# Fitting a nanobody to a Eubacterium N-acetyltransferase

Target, an N-acetyltransferase from Eubacterium (possibly one domain): MKGIESDEFIKEYINFLKTESVYKIFIMEKNEQIIAAMFVTMIRKVPKPNKKESYIAYLTNVYTLKEYRNQGVGTKMLSYIKNYLKQNRCENIIVWPSDKAIDWYARNGFKSENEILECEL

Starting binder, a 123-residue nanobody: QVQLVESGGGLVQAGGSLRLSCAASGFTFGFNITGWYRQAPGKEREFVAAIENFNGATYYADSVKGRFTISRDNAKNTVYLQMNSLKPEDTAVYYCAVLILAVVTGRLYPLYWGQGTQVTVSS

Structure prediction before any mutation:
Amino acid sequence: MKGIESDEFIKEYINFLKTESVYKIFIMEKNEQIIAAMFVTMIRKVPKPNKKESYIAYLTNVYTLKEYRNQGVGTKMLSYIKNYLKQNRCENIIVWPSDKAIDWYARNGFKSENEILECEL
Amino acid sequence: QVQLVESGGGLVQAGGSLRLSCAASGFTFGFNITGWYRQAPGKEREFVAAIENFNGATYYADSVKGRFTISRDNAKNTVYLQMNSLKPEDTAVYYCAVLILAVVTGRLYPLYWGQGTQVTVSS
């Protein structure tokens, strides 16, 4: 969101937050100021007989205010989010990271060795 | 249009009961936290109760614990506040809100409010 500041985009973004029920928004505060946010999309897996419903989480919109970066904020948030998701029938967390963030995700337990395939359309 | 619509307010004698409803229009409660706040004349809005729509976990202010019950009906996209043993001190405008949770501190931030419904408890 940094660098995208038009009033029309901000209005559209707020409306998106109001209308999308599959997103869980997590924030972190310090001194009563919101300093970071992470969004999680909860993807319900197709029901199977005799199984409780379960989810895959897609992590997006990871942002920390510039003055709070590189201070462990994202790591603390992610630790909390992992625990929350584990307690709420979530089987995995997936992310489509920027190149610059790959090492940070790896340090936080994300693995790139998997069988996920993508097809560009 | 996205909105929260409260209903069920009114006038009731002390000791009576009311059930408030909060229906979401234009969105589904889903994984949100939904809560009730109230505001008496000349006072700040104060937290009453909240429910995690997904897992059913509930939270109550001490002043209403044991008398009020929050619940949800996900099929009807509606959250309810059952208010029993009402007291004149419960007189207020009651607001439904969608809330987000601040990690670590556990503070609830209202993202979005309904228009409110008046509850008046006579002695």

The site spans target strands and neighboring helices. The binder's CDR1 loop lies against target V22, M42 and Y55, CDR2 meets target K24, Y84 and N88, and CDR3 follows the target strand from I25 to E29. Numbering is sequential along each chain.

All binding outcomes are predictions drawn from modeled complexes, with neither structures nor affinities measured. Each trial modifies the parent sequence, meaning the best design so far.

## The loop contacts around target K24 and I27

Q: Trial 1 changes N to Q at position 55, V to L at 103 and Y to T at 109. Would this hurt the binder's grip?

A: Yes, predicted binding weakens sharply. In the parent sequence, N55 and Y109 hydrogen-bond to target N88 and E29 respectively, while V103 nestles among target F26, M28, M77 and Y80. The variant cannot be placed reliably, leaving the cause unresolved.

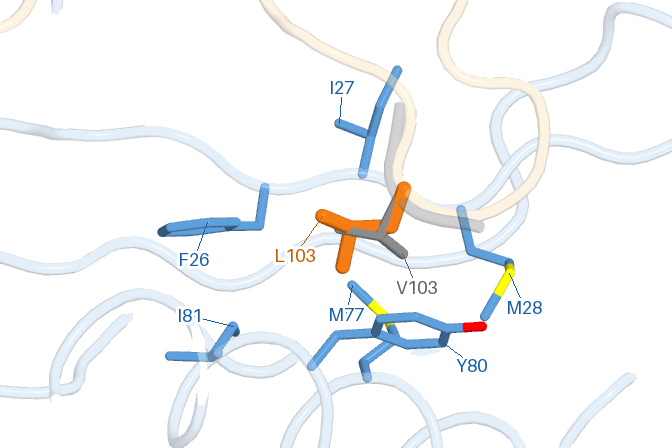
V to L at position 103 near target F26, M28, M77 and Y80, with the old side chain gray, the new one orange and target residues blue. Throughout, dashed lines are the polar contacts of just the one model drawn; some don't hold up in repeat predictions, and the text doesn't count them.

Q: Trial 2 changes F to G at position 31 and R to S at 107. Is the effect on affinity positive, negative or null?

A: Negative, by prediction. The replacements remove a ring resting on target V22, M42 and Y55, and a charge paired with target E29 and E32. Either loss could matter, but the variant's placement is uncertain.

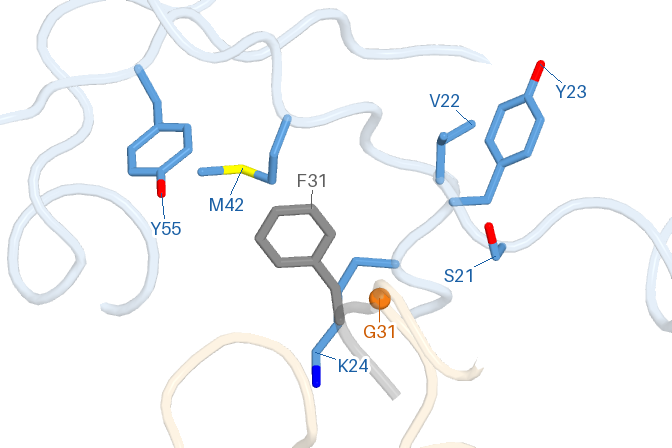
F to G at position 31, near target V22, M42 and Y55.

Q: Trial 3 changes E to H at position 52 and T to R at 105. Would you keep it or drop it?

A: Drop it; modeled binding suffers badly. Binder E52 forms a salt bridge with target K24, which histidine cannot reproduce, and binder T105 hydrogen-bonds to target E29. No dependable complex shows what the new residues do.

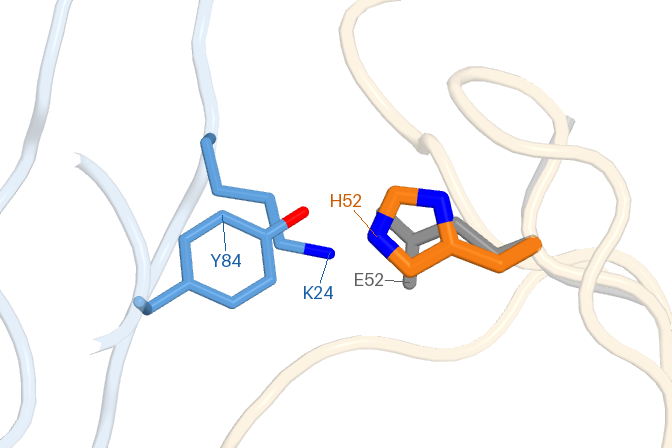
E to H at position 52, overlaid on the earlier pose beside target K24 and Y84.

Q: Your budget covers only improvements. Does trial 4, V to I at position 103, qualify?

A: It doesn't; predicted binding is flat. Isoleucine retains the backbone hydrogen bond to target I27 and contact with target M28, M77 and Y80, though not F26. This hydrophobic patch apparently accepts either side chain.

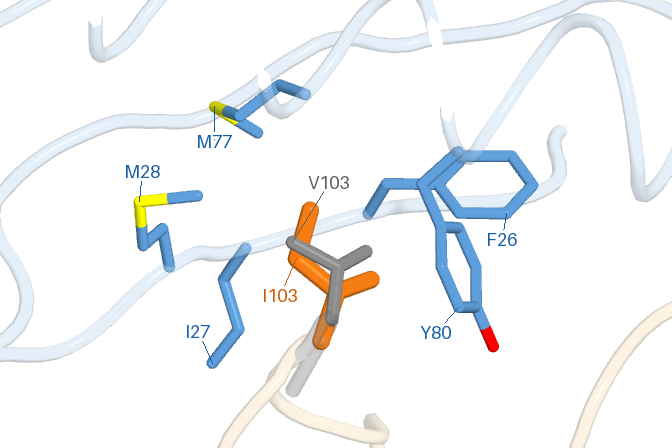
V to I at position 103, near target I27, M28, M77 and Y80.

Q: Trial 5 changes E to D at position 52 and V to I at 103. True or false: it binds less well than the parent sequence.

A: False; it is predicted to bind better, and both replacements carry forward. Binder I103 sits as in trial 4, while D52 preserves the salt bridge to target K24 and hydrogen bond to target Y84. Binder F54 now also reaches target M42 and Y84, and binder T28 meets target S21. Since I103 alone is neutral, the shorter acid probably helps, perhaps by drawing CDR2 closer.

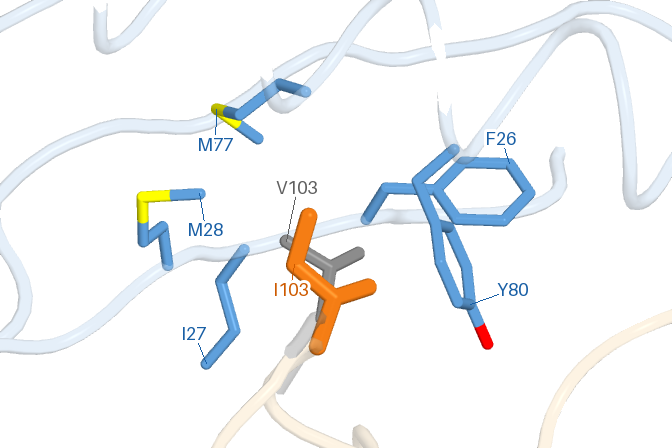
V to I at position 103, amid target F26, M28, M77 and Y80.

## The patches around target Y55 and E29

Q: Trial 6 changes G to R at position 26, F to L at 54 and L to F at 111. Would this loosen the binder's hold?

A: Yes, computed binding weakens. Binder L54 retains target Y55, Y84 and N88 but loses M42 and a backbone hydrogen bond to R89. Position 26 still grazes target T19, which binder F27 leaves, and position 111 shifts from target K18 to L17. Losing the ring at 54 is one possible cause.

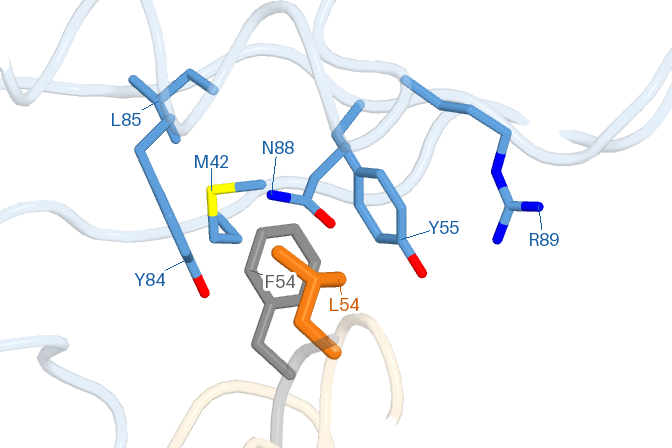
F to L at position 54, near target M42, Y55, Y84 and N88.

Q: Trial 7 changes A to T at position 102 and T to I at 105. Is the effect positive, negative or null?

A: Negative for predicted affinity. Position 102 still touches target I27 and E29, but I105 lacks the hydroxyl that bonds to E29, and binder Y109 loses its bond there too. That carboxylate seems to need polar partners.

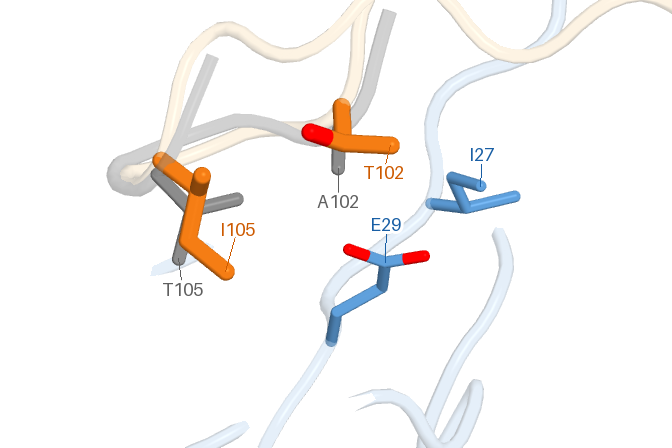
A to T at position 102 and T to I at 105, beside target I27 and E29.

Q: Trial 8 changes V to N at position 104. Keep or drop?

A: Keep it; predicted binding improves, making this the parent sequence. Valine leans on target K76, whereas asparagine lies against target M28 and hydrogen-bonds to the backbone of target E29. This plausibly fastens CDR3 to the strand, although binder T28 loses its packing against target S21.

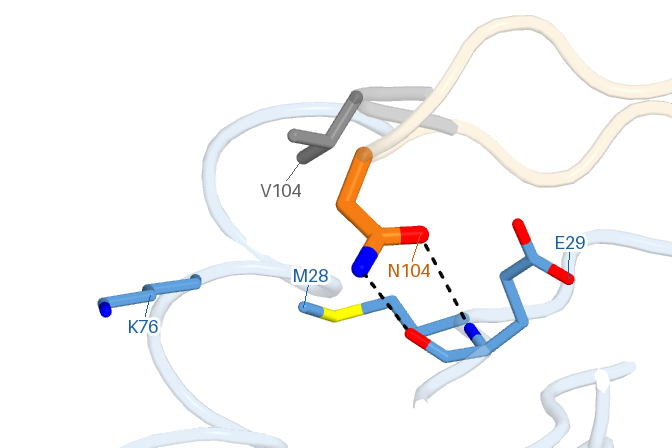
V to N at position 104, near target M28, E29 and K76.

Q: Trial 9 changes L to P at position 101 and N to G at 104. Does it qualify as an improvement?

A: It doesn't; modeled binding falls. Glycine gives up the contacts with target M28 and E29, consistent with trial 8. Proline skims target I27, no longer reaches Y80, and may also constrain the loop.

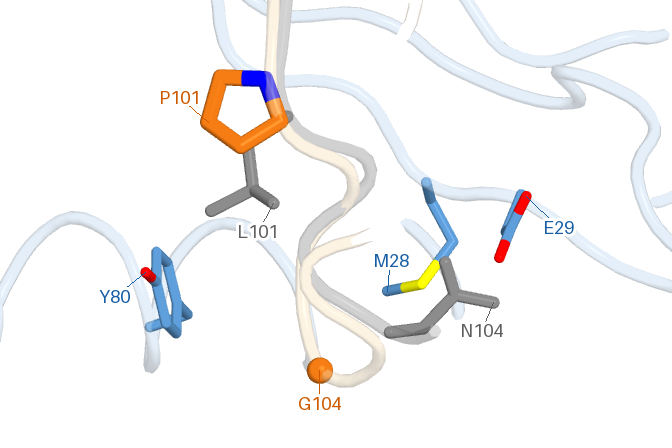
L to P at position 101 and N to G at 104, near target M28, E29 and Y80.

Q: Trial 10 changes N to I at position 32, F to W at 54 and R to Y at 107. True or false: binding falls below the parent sequence's.

A: True, it is predicted to bind less well. Position 32 stays unengaged, and W54 keeps phenylalanine's partners. Binder Y107 forfeits the salt bridges to target E29 and E32, a plausible cost, though binder F31 also loses its backbone bond to target K24.

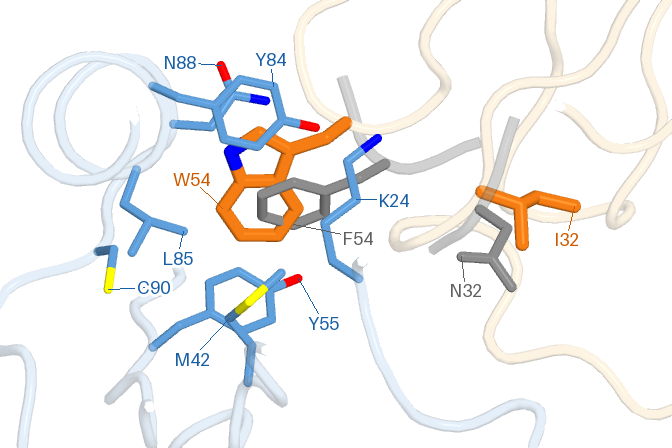
N to I at position 32 and F to W at 54, near target K24, M42, Y55 and Y84.

## CDR1, the base of CDR3 and the rim near target N88

Q: Would trial 11, T to V at position 34, hurt the grip?

A: No, binding is expected to hold steady. Neither residue consistently touches the target, and the parent sequence stays.

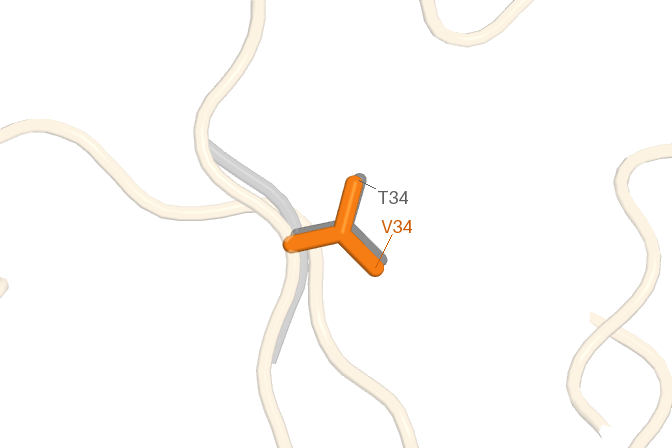
T to V at position 34, with no target residue close enough to draw.

Q: Trial 12 changes N to T at position 55 and I to L at 100. Positive, negative or null?

A: Null in the prediction, so neither is adopted. Binder T55 adds target Y84 to the existing contact with N88, while L100 covers target I25 and I27 as isoleucine does.

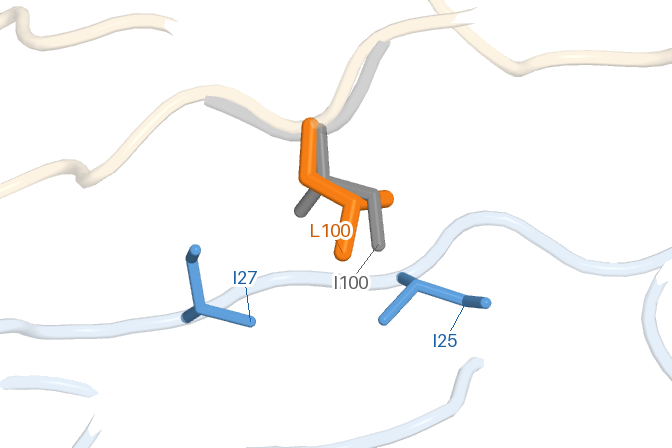
I to L at position 100, beside target I25 and I27.

Q: Trial 13 changes F to L at position 31, N to G at 104 and Y to R at 109. Keep or drop?

A: Drop it; predicted binding suffers greatly. Binder L31 trades target Y55 for Y23, and G104 disengages. Binder R109 gains a salt bridge to target E29 but leaves target I27, while binder T105 loses its hydrogen bond to E29. A disrupted CDR3 network may outweigh the new charge pair.

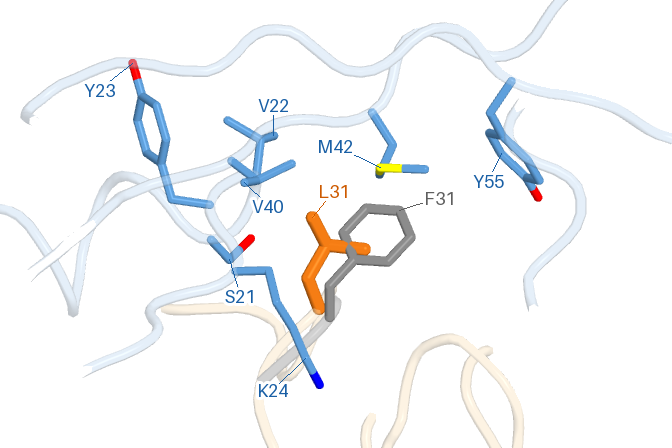
F to L at position 31, near target V22, Y23, M42 and Y55.

Q: Trial 14 changes T to V at position 28 and F to Y at 31. Does it merit a budget reserved for gains?

A: No; computed binding is about level. Valine loses the hydrogen bond to target S21. Tyrosine trades target Y55 for Y23 and bonds to the backbone of target M42. These effects may cancel, or each may be small.

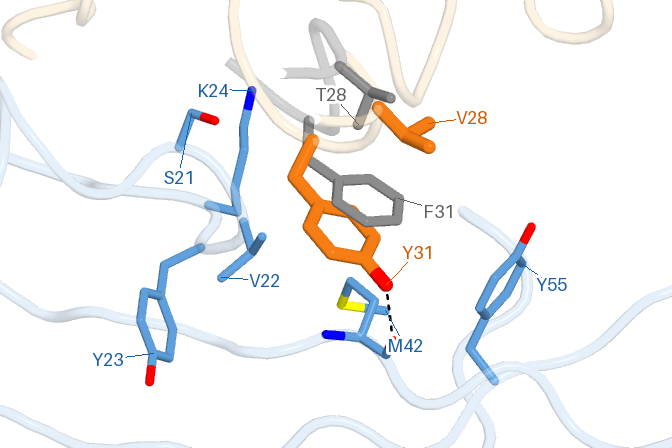
T to V at position 28 and F to Y at 31, near target S21, Y23 and M42.

Q: Trial 15 changes N to T at position 55, L to V at 99 and I to L at 100. True or false: binding weakens.

A: False; predicted binding improves, and all three enter the parent sequence. Binder T55 and L100 repeat their contacts from trial 12, so V99 makes the difference in this combination. Neither residue at 99 steadily touches the target, so contacts do not explain the gain.

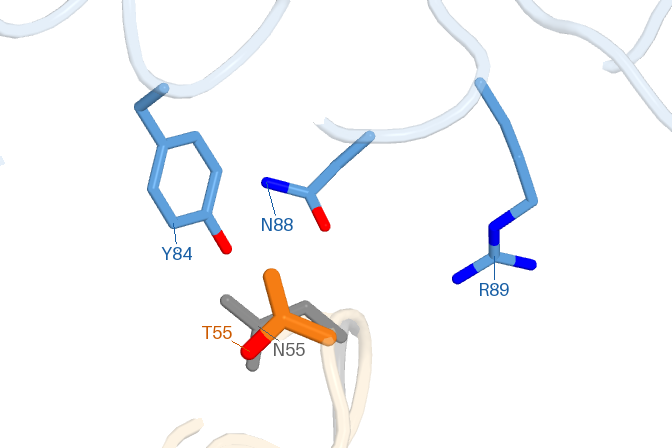
N to T at position 55, near target Y84, N88 and R89.

Q: Trial 16 changes T to S at position 28, N to D at 32 and L to F at 101. Would this hurt the grip?

A: Yes, modeled binding weakens. Binder D32 gains a hydrogen bond to the backbone of target I25, but S28 loses the bond to target S21, and binder Y112 leaves target K18. Position 101 still only brushes target I27 and Y80. No single cause is isolated.

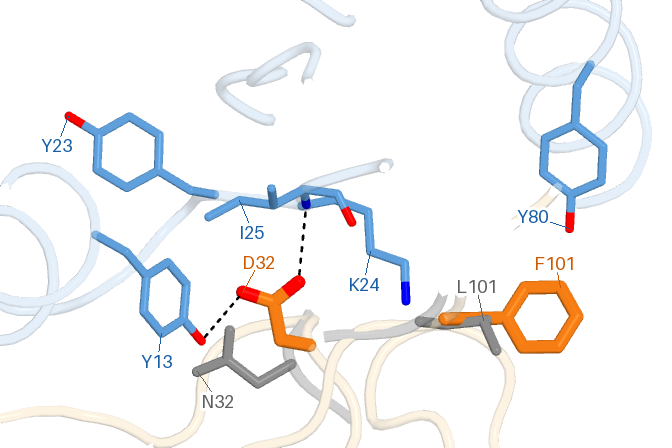
N to D at position 32 and L to F at 101, near target Y23, I25 and Y80.

Q: Trial 17 changes T to L at position 28 and T to F at 55. Positive, negative or null?

A: Strongly negative for predicted affinity. Leucine loses the hydrogen bond to target S21, though trial 14 tolerates that loss. Binder F55 still meets target Y84 and N88, but binder F54 loses target R89 and binder F31 loses target Y55. The added bulk may displace neighboring rings.

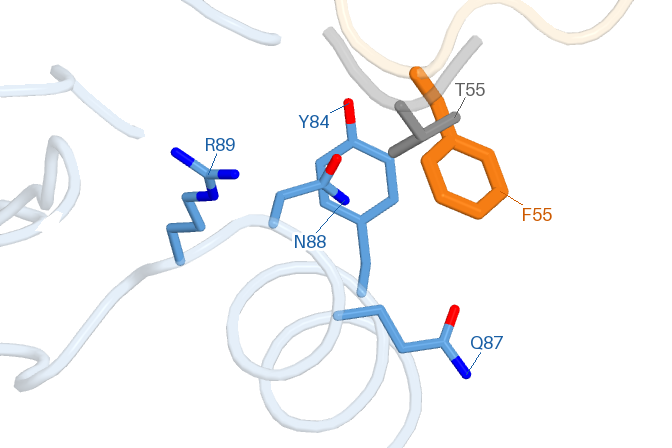
T to F at position 55, near target Y84, Q87, N88 and R89.

## The whole interface

The best design comes from trial 15. It is predicted to bind far better than the start, with moderate confidence in its modeled interface.

Final sequence: QVQLVESGGGLVQAGGSLRLSCAASGFTFGFNITGWYRQAPGKEREFVAAIDNFTGATYYADSVKGRFTISRDNAKNTVYLQMNSLKPEDTAVYYCAVVLLAINTGRLYPLYWGQGTQVTVSS

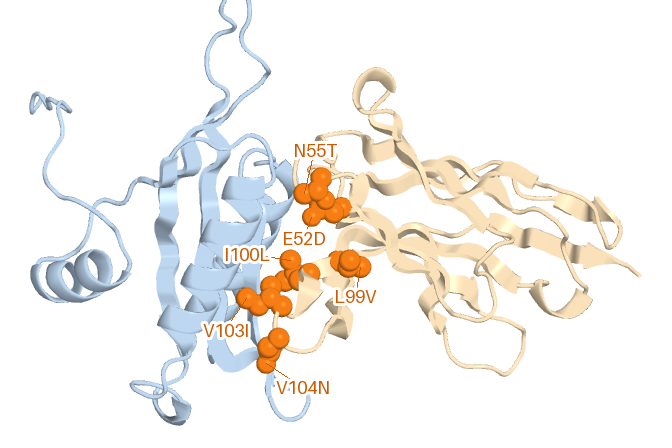
The final complex, with the target pale blue, the binder pale orange and side chains that differ from the start as orange spheres.

The predictions favor a CDR3 that combines hydrophobic and polar contacts. Binder L100 and A102 cover target I27, while isoleucine or valine at 103 sits against target M28, M77 and Y80. Binder N104, T105 and Y109 supply hydrogen bonds to target E29, and a positive R107 pairs with target E29 and E32.

Elsewhere on the binder, they favor aromatic rings at 31 and 54, a short acid at 52 facing target K24, and a small polar residue at 55. Valine at 99 helps alongside T55 and L100. Combinations that remove partners of target E29, put glycine at 31 or 104, or add bulk at both 28 and 55 are the ones these predictions suggest avoiding.